Client: My target is the RNase III domain of Neisseria meningitidis ribonuclease 3: HAAIQKKLGYAFRDISLLRQALTHRSHHAKHNERFEFVGDSILNYTVARMLFDAFPKLTEGELSRLRASLVNEGVLAEMAAEMNVGDGLYLGAGELKSGGFRRPSILADAMEAMFAAVSFDAD

My starting nanobody is: EVQLVESGGGLVQPGGSLTLSCAASGFTILFNYMAWYRQAPGKKRELVAGILGRHFKVYMDSVKGRFTISRDNAKNSVYLQMNSLRAEDTAVYYCATLNLFNLNLNRVWGQGTLVTVSS

The two are predicted to dock like this:
Amino acid sequence: HAAIQKKLGYAFRDISLLRQALTHRSHHAKHNERFEFVGDSILNYTVARMLFDAFPKLTEGELSRLRASLVNEGVLAEMAAEMNVGDGLYLGAGELKSGGFRRPSILADAMEAMFAAVSFDAD
Amino acid sequence: EVQLVESGGGLVQPGGSLTLSCAASGFTILFNYMAWYRQAPGKKRELVAGILGRHFKVYMDSVKGRFTISRDNAKNSVYLQMNSLRAEDTAVYYCATLNLFNLNLNRVWGQGTLVTVSS
């Protein structure tokens, strides 16, 4: 997990949070789905605040379209791939055999869960 | 430590071109909003161009069609290609970043590079 922390630019005080964010439900009962739920909200808020502050002359409609273009499964999966998140995922045997480590939905969910993990660790 | 170092500023004649560079260290630019701002003497700092992700770019109206922001993830750098320069483009240009994972949303700024457009 050192490589993921380096690419995030964040060093966890409690690495178990990063481990949980990388754990699919197929692997363990203590998995990332509740982290994903929180992380979705954090990501949308963070991106909305960034856009609001960075682009003071854009209308709400323009800001909303930009947020939607940035906060979606494809973009999140692409970010996860750039970080080699697939290599760090904890998947059950069946999910691993079916190629879950490269599935966009799993990668995007892990990415959202990592936003939550950083938030919990920094709190 | 997160650091941004601008380069490429200088004196150029009206109609000329310059390329500004911003080298980032201490983080990967992939997950950051990256932007160029400028500040002319006696004026407020203003957004010139911004880039988020691979595809989203924004420009202030007065530079659209003349300036292009780009990024090179392998070099961890952002560029501003400035063409058809005008006297009113004279300013100190700053690179700035905002990390998607930094919930405080504080921008980090470079030291700036001076661009002077004069005949």
């Amino acid at each position: 997990h050192a490589a993921i922390q380096k690419k995030l630019g964040y060093a966890f005080r409690d690495i178990s949070l990063l481990r949980q964010a990388l754990t699919h439900r197929s692997h363990h009962a203590k998995h990332n789905e509740r982290f994903e739920f929180v992380g979705d909200s954090i990501l949308n808020y963070t991106v909305a605040r960034m856009l609001f502050d960075a682009f003071p002359k854009l209308t709400e409609g323009e800001l909303s379209r930009l947020r939607a273009s940035l906060v979606n499964e494809g973009v999140l999966a692409e970010m996860a791939a750039e970080m080699n998140v697939g290599d760090g995922l904890y998947l059950g045997a069946g999910e691993l055999k079916s190629g879950g480590f490269r599935r966009p939905s799993i990668l995007a969910d892990a990415m959202e869960a990592m936003f939550a993990a950083v938030s919990f660790d920094a709190d | 430590e997160v650091q941004l170092v601008e380069s490429g500023g200088g004196l150029v004649q009206p109609g000329g071109s310059l390329t500004l560079s911003c080298a980032a260290s201490g983080f990967t630019i992939l997950f950051n909003y990256m932007a160029w701002y400028r500040q002319a003497p006696g004026k407020k700092r203003e957004l010139v161009a911004g880039i988020l992700g691979r595809h989203f770019k924004v420009y202030m109206d007065s530079v659209k069609g003349r300036f292009t922001i780009s990024r090179d993830n392998a070099k961890n750098s952002v560029y501003l290609q400035m063409n058809s320069l005008r006297a009113e483009d004279t300013a100190v240009y700053y690179c700035a970043t905002l990390n998607l994972f930094n919930l405080n949303l504080n921008r980090v700024w470079g030291q700036g590079t001076l661009v002077t457009v004069s005949s």

What does the site look like?

Consultant: It is mostly helical, with a hydrophobic surface including target M50, L70, M79 and F115, alongside acidic E78 and E82. All three binder CDR loops reach it. Every structure and binding outcome here is computed, not measured. Numbering is sequential along each chain, with no antibody scheme.

Client: Call the best design so far the parent sequence. Binder L30 touches target E82, and binder Y33 touches target M50, A54 and F55. Does L30N with Y33K improve binding?

Consultant: No, it is a predicted regression. The binder cannot be placed reliably, so contacts offer no explanation, though a charge beside that hydrophobic patch may be costly.

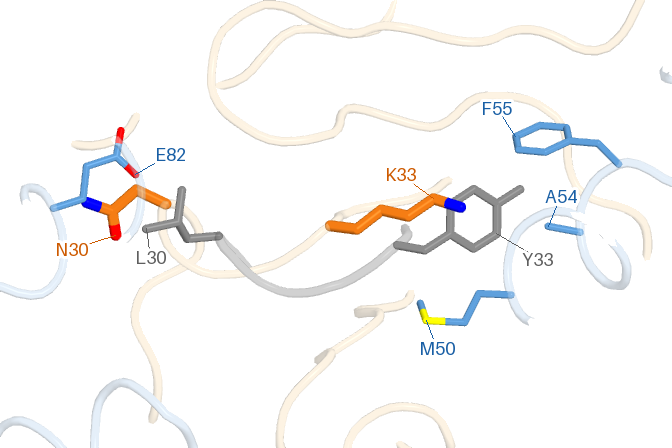
Y33K and L30N by target M50, A54, F55 and E82, with old side chains gray, new ones orange and target residues blue. Only one of the repeated predictions is pictured each time, with dashes for its possible hydrogen bonds; the discussion ignores those that don't recur across predictions.

Client: Binder R54 forms salt bridges with target E78 and E82, and V58 meets target F55. Does a design with Y33L, R54K and V58I bind more tightly than the parent sequence?

Consultant: No, predicted binding is essentially unchanged. The binder shifts, L33 keeps only target M50, and K54 just grazes the acids. New contacts from binder F31 and L47 may compensate.

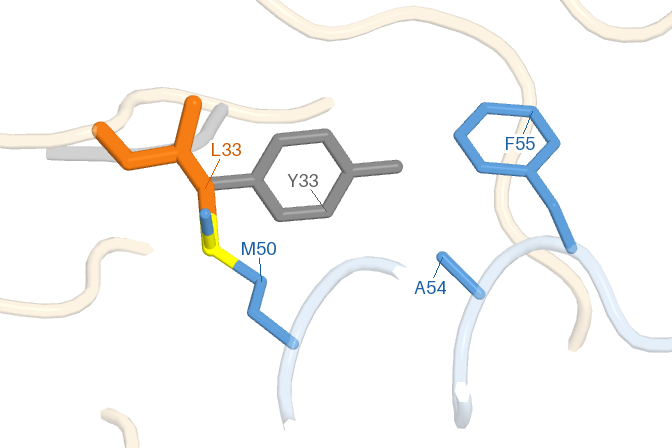
Y33L beside target M50, A54 and F55.

Client: Binder H55 has no steady partner. Do L30V, Y33F and H55S make a weaker binder?

Consultant: No, a stronger one is predicted, and it becomes the parent sequence. V30 keeps target E82, F33 keeps target M50, and binder R71 gains a salt bridge to E82. No single change can take the credit.

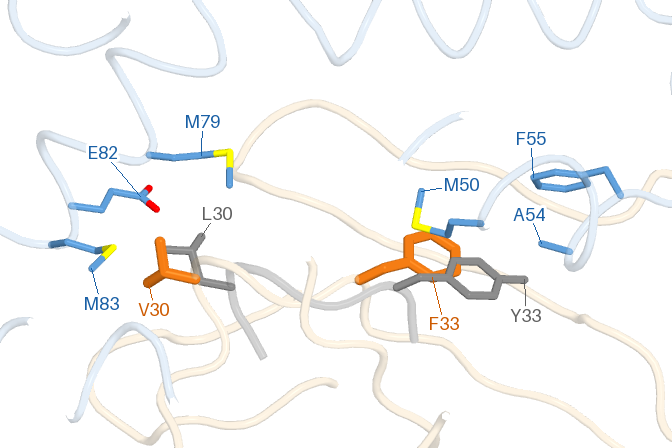
Y33F and L30V near target M50, F55 and E82.

Client: Binder F31 lies against target L8, M79, M83 and M111. Is complex formation favoured or disfavoured by F31A?

Consultant: Strongly favoured in the prediction, so it carries forward. A31 retains only target M83, while binder L52 gains target M79 and binder F56 gains target S69. The ring probably crowds this spot, keeping its neighbours from settling in.

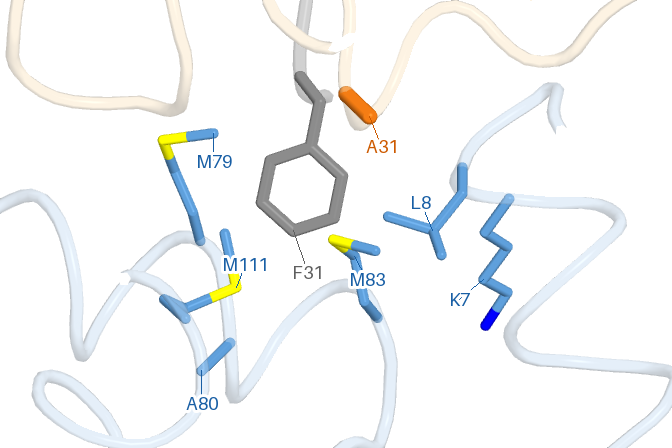
F31A among target L8, M79, M83 and M111.

Client: Binder K57 lacks a steady contact, while V58 touches target F55 and L66. Might you tell me whether K57T with V58I weakens binding?

Consultant: Not weaker, just equivalent, as modelled. T57 finds no partner either, and I58 keeps target F55 but not L66, so its extra carbon seems to add nothing.

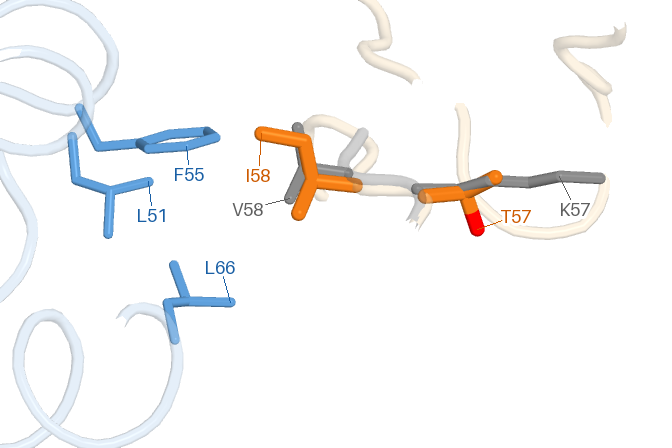
V58I and K57T near target L51, F55 and L66.

Client: Binder S55 hydrogen-bonds to target E78, and L98 rests on target M50. How does S55R with L98Y stack up against the parent sequence?

Consultant: Behind it on predicted binding. R55 forms a salt bridge with target E78 and Y98 keeps target M50, so the contacts leave the drop largely unexplained.

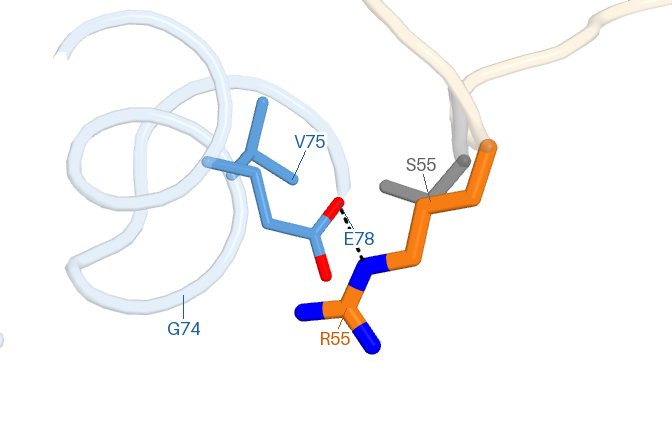
S55R beside target G74, V75 and E78.

Client: Binder F33 touches target M50, G53 grazes target E82, and F56 covers target S69 and L70. Are F33M, G53K and F56T an improvement?

Consultant: No, a large predicted regression, with no dependable placement of the binder. Losing glycine might strain CDR2, but the three changes cannot be separated.

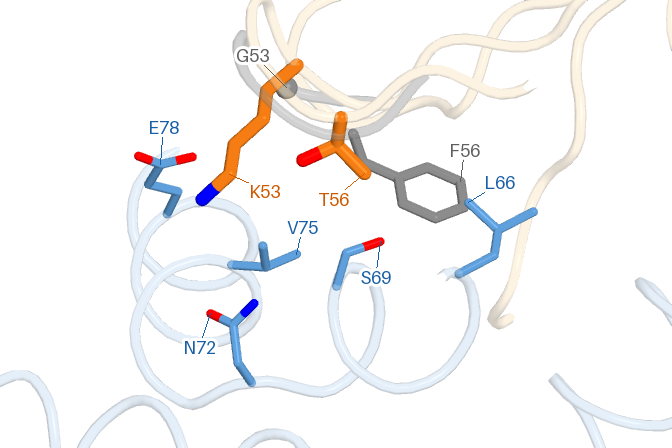
F56T and G53K near target S69, V75 and E78, with the old binder laid onto the new pose.

Client: Take binder S55 on target E78 and F56 on target S69 and L70 again. Does the S55T, F56G design bind more tightly?

Consultant: Yes, it is predicted to, and it is the new parent sequence. T55 nestles against target E78 and adds a backbone hydrogen bond. G56 only skims the surface, while binder L52 gains target V75 and binder V58 gains target L70. Together the changes may let CDR2 sit closer.

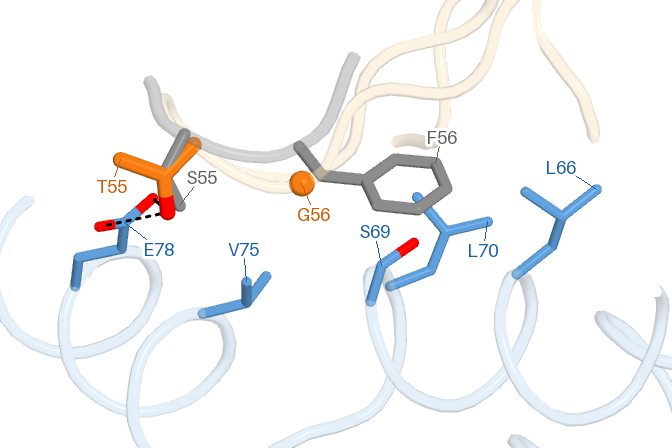
F56G and S55T by target S69, L70, V75 and E78.

Client: Binder A31 touches target M83, F33 touches target M50 and L70, and R54 bonds with target E78 and E82. Do A31M, F33Y and R54E weaken binding?

Consultant: Yes, it is predicted to be weaker. M31 reaches more residues, but Y33 loses target L70 and E54 loses the salt bridge to target E82. Renewed crowding at 31 and an acid facing acids are both plausible causes.

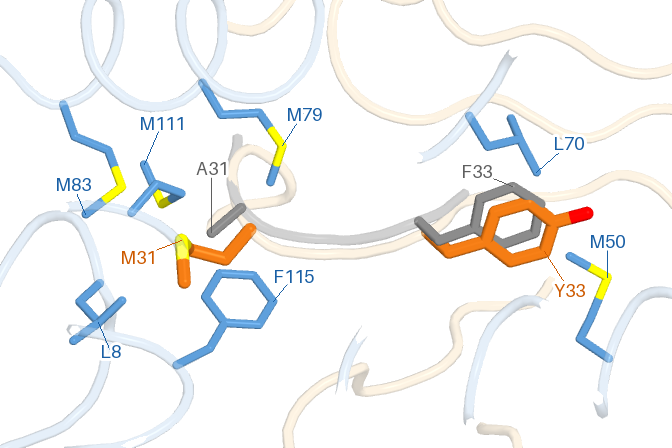
A31M and F33Y among target L8, M50, L70 and M83.

Client: Binder V30 meets target K7, E82 and M83, L52 meets target L70, V75 and M79, and T55 holds target E78. Do V30S, L52I and T55S favour or disfavour the complex?

Consultant: Neither, by prediction. S30 makes only glancing contact, but I52 keeps its partners and S55 its hydrogen bonds, which apparently suffices.

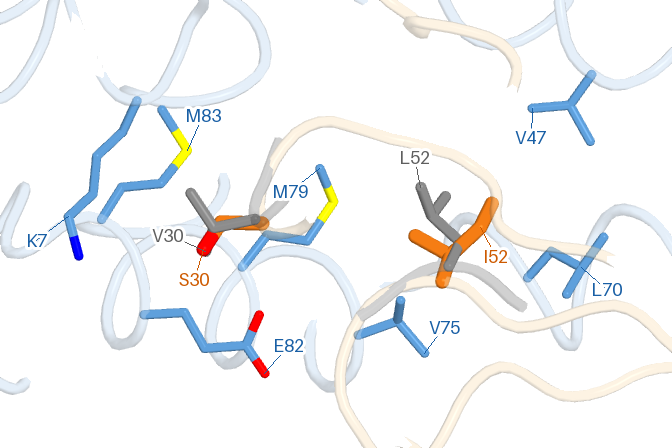
L52I and V30S near target K7, L70, V75, M79 and E82.

Client: Binder G56 skims the surface near target L70, L100 contacts target L43, T46 and F115, and L105 has no steady partner. I wonder whether G56L, L100S and L105Y make a weaker binder.

Consultant: Yes, a far weaker one is expected. The binder shifts, L56 presses on target L70 and V75, and S100 loses contact. Added bulk in CDR2 and a lost hydrophobic anchor in CDR3 could each contribute.

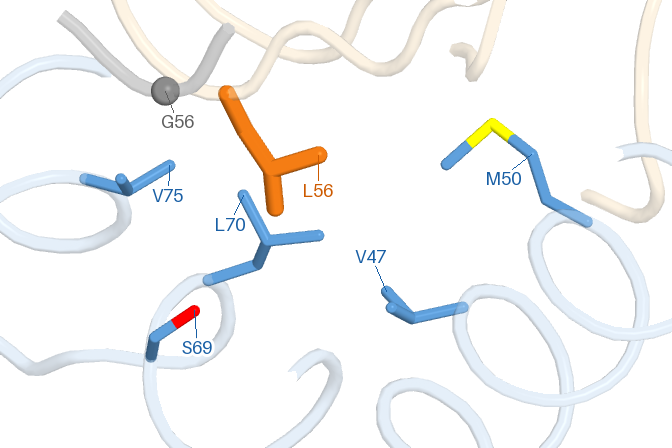
G56L beside target S69, L70 and V75.

Client: With binder L52 on target L70, V75 and M79, how does L52I alone compare with the parent sequence?

Consultant: Roughly level in predicted binding. I52 keeps target L70 and V75 but not M79, suggesting either branched hydrophobic side chain serves.

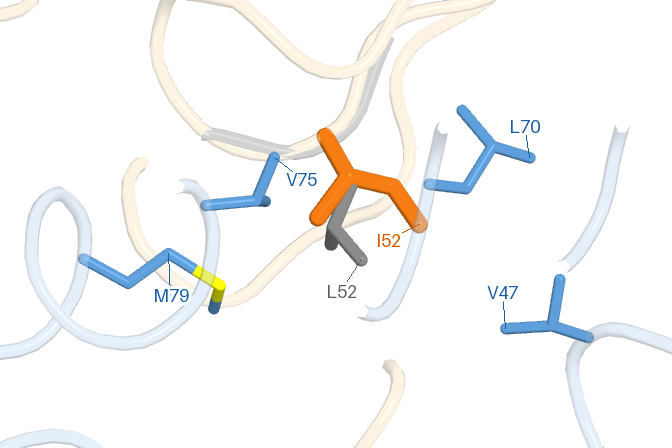
L52I among target V47, L70, V75 and M79.

Client: From those same contacts at binder L52, G56 and L100, do L52I, G56E and L100W improve binding?

Consultant: No, they give a large computed regression. The binder sits differently, with E56 on target L66 and W100 on target L43, M50, L70 and M79. Since L52I alone is neutral, suspicion falls on the acid, the bulky tryptophan or both.

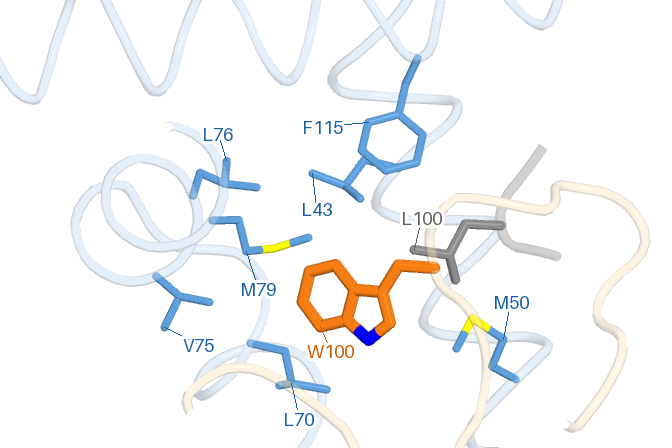
L100W among target L43, M50, L70, M79 and F115.

Client: Binder A31 touches target M83, R54 pairs with target E82, and T55 bonds to target E78. Does the A31L, R54K, T55K design bind more tightly?

Consultant: No, modelled binding is weaker. K54 preserves the salt bridge, but K55 loses the hydrogen bonds. L31 adds target L8 and M111, possibly bringing back the crowding.

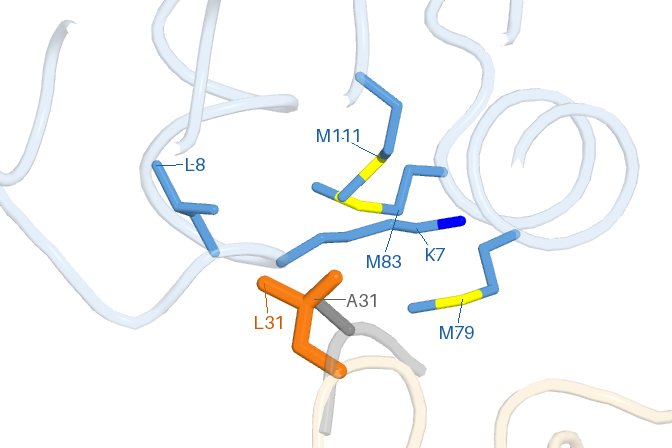
A31L beside target L8, M83 and M111.

Client: Binder L98 rests on target M50, and L100 on target L43, T46 and F115. Does L98N with L100F weaken binding?

Consultant: No, predicted binding is unchanged. N98 lets go, while F100 trades target F115 for V47. Position 100 seems to have room for a phenyl ring.

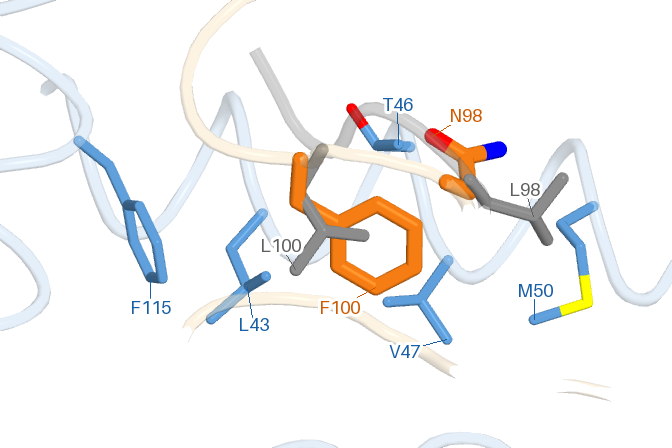
L100F and L98N near target L43, T46, V47 and M50.

Client: Binder T28 brushes target K6 and K7, while T55 grips target E78. Is the complex favoured or disfavoured by T28D with T55R?

Consultant: Neither, as computed. D28 gains a salt bridge to target K7, while R55 gives up the hydrogen bonds to target E78. The effects may cancel.

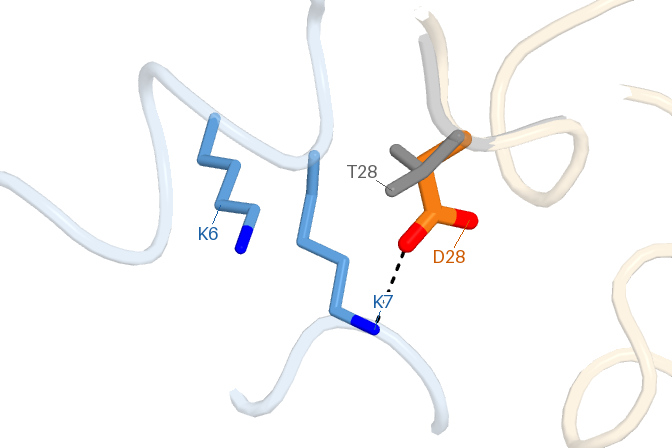
T28D beside target K6 and K7.

Client: Binder K57 grazes target S69 and L70, and R107 has no steady contact. Could you tell me whether K57T with R107F makes a weaker binder?

Consultant: Not weaker; slightly stronger in the prediction, so it becomes the parent sequence. T57 makes a backbone hydrogen bond to target S69, and F107 lies on target M50. Either could help, since the earlier neutral design with K57T has a different CDR2.

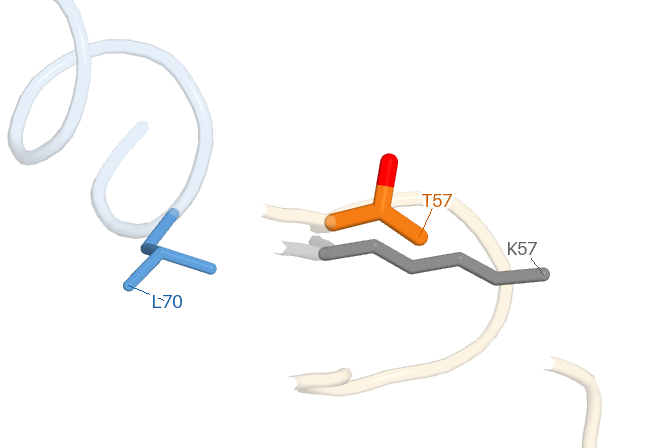
K57T beside target L70.

Client: Binder A31 now just brushes target K7, L8, M79 and M83, and L105 leans on target R49 and M50. How does A31D with L105S stack up?

Consultant: Slightly behind on predicted binding. D31 touches only lightly and S105 loses both partners. A charge in hydrophobic surroundings or the lost packing may be responsible.

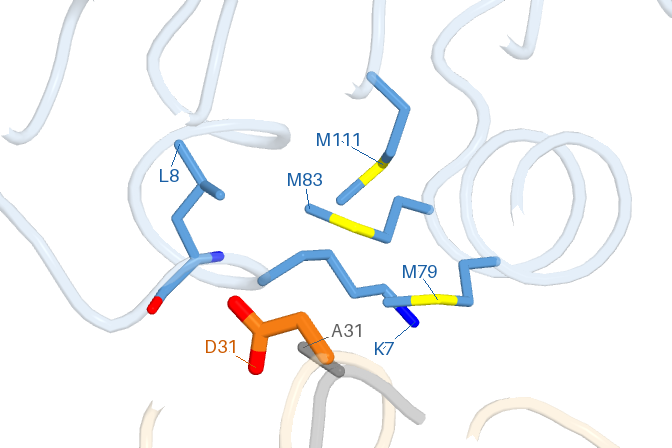
A31D among target K7, L8, M79, M83 and M111.

Client: Which design is best overall?

Consultant: The one carrying L30V, F31A, Y33F, H55T, F56G, K57T and R107F, predicted to bind far better than the start, with a confidently modelled interface: EVQLVESGGGLVQPGGSLTLSCAASGFTIVANFMAWYRQAPGKKRELVAGILGRTGTVYMDSVKGRFTISRDNAKNSVYLQMNSLRAEDTAVYYCATLNLFNLNLNFVWGQGTLVTVSS

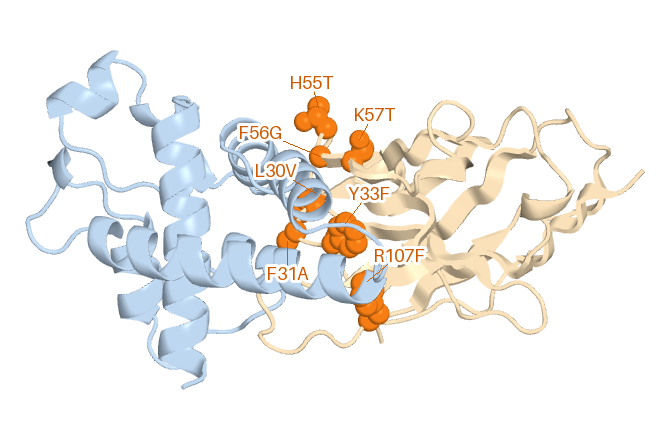
The whole final complex, target pale blue and binder pale orange, with side chains that differ from the start as orange spheres.

Client: What does this target want from a binder?

Consultant: The predictions favour hydrophobic side chains across its helices: binder F33 on target M50 and L70, leucine or isoleucine at 52 on target L70 and V75, and V58 on target L66 and L70. In CDR3, they favour leucine or phenylalanine at 100, F101 against target L8, M111, M114 and F115, and L105 and F107 around target M50. At the polar edge, threonine or serine at 55 hydrogen-bonds to target E78, supported by backbone bonds from binder 54 and 57.

They also favour small residues: alanine at 31, the clearest single gain, and probably glycine at 56. Avoid bulk at 31, even though it adds contacts. Designs with large residues at 56, serine or tryptophan at 100, lysine at 33 or 53, or an acid at 54 also fare poorly, though those warnings rest on combined changes.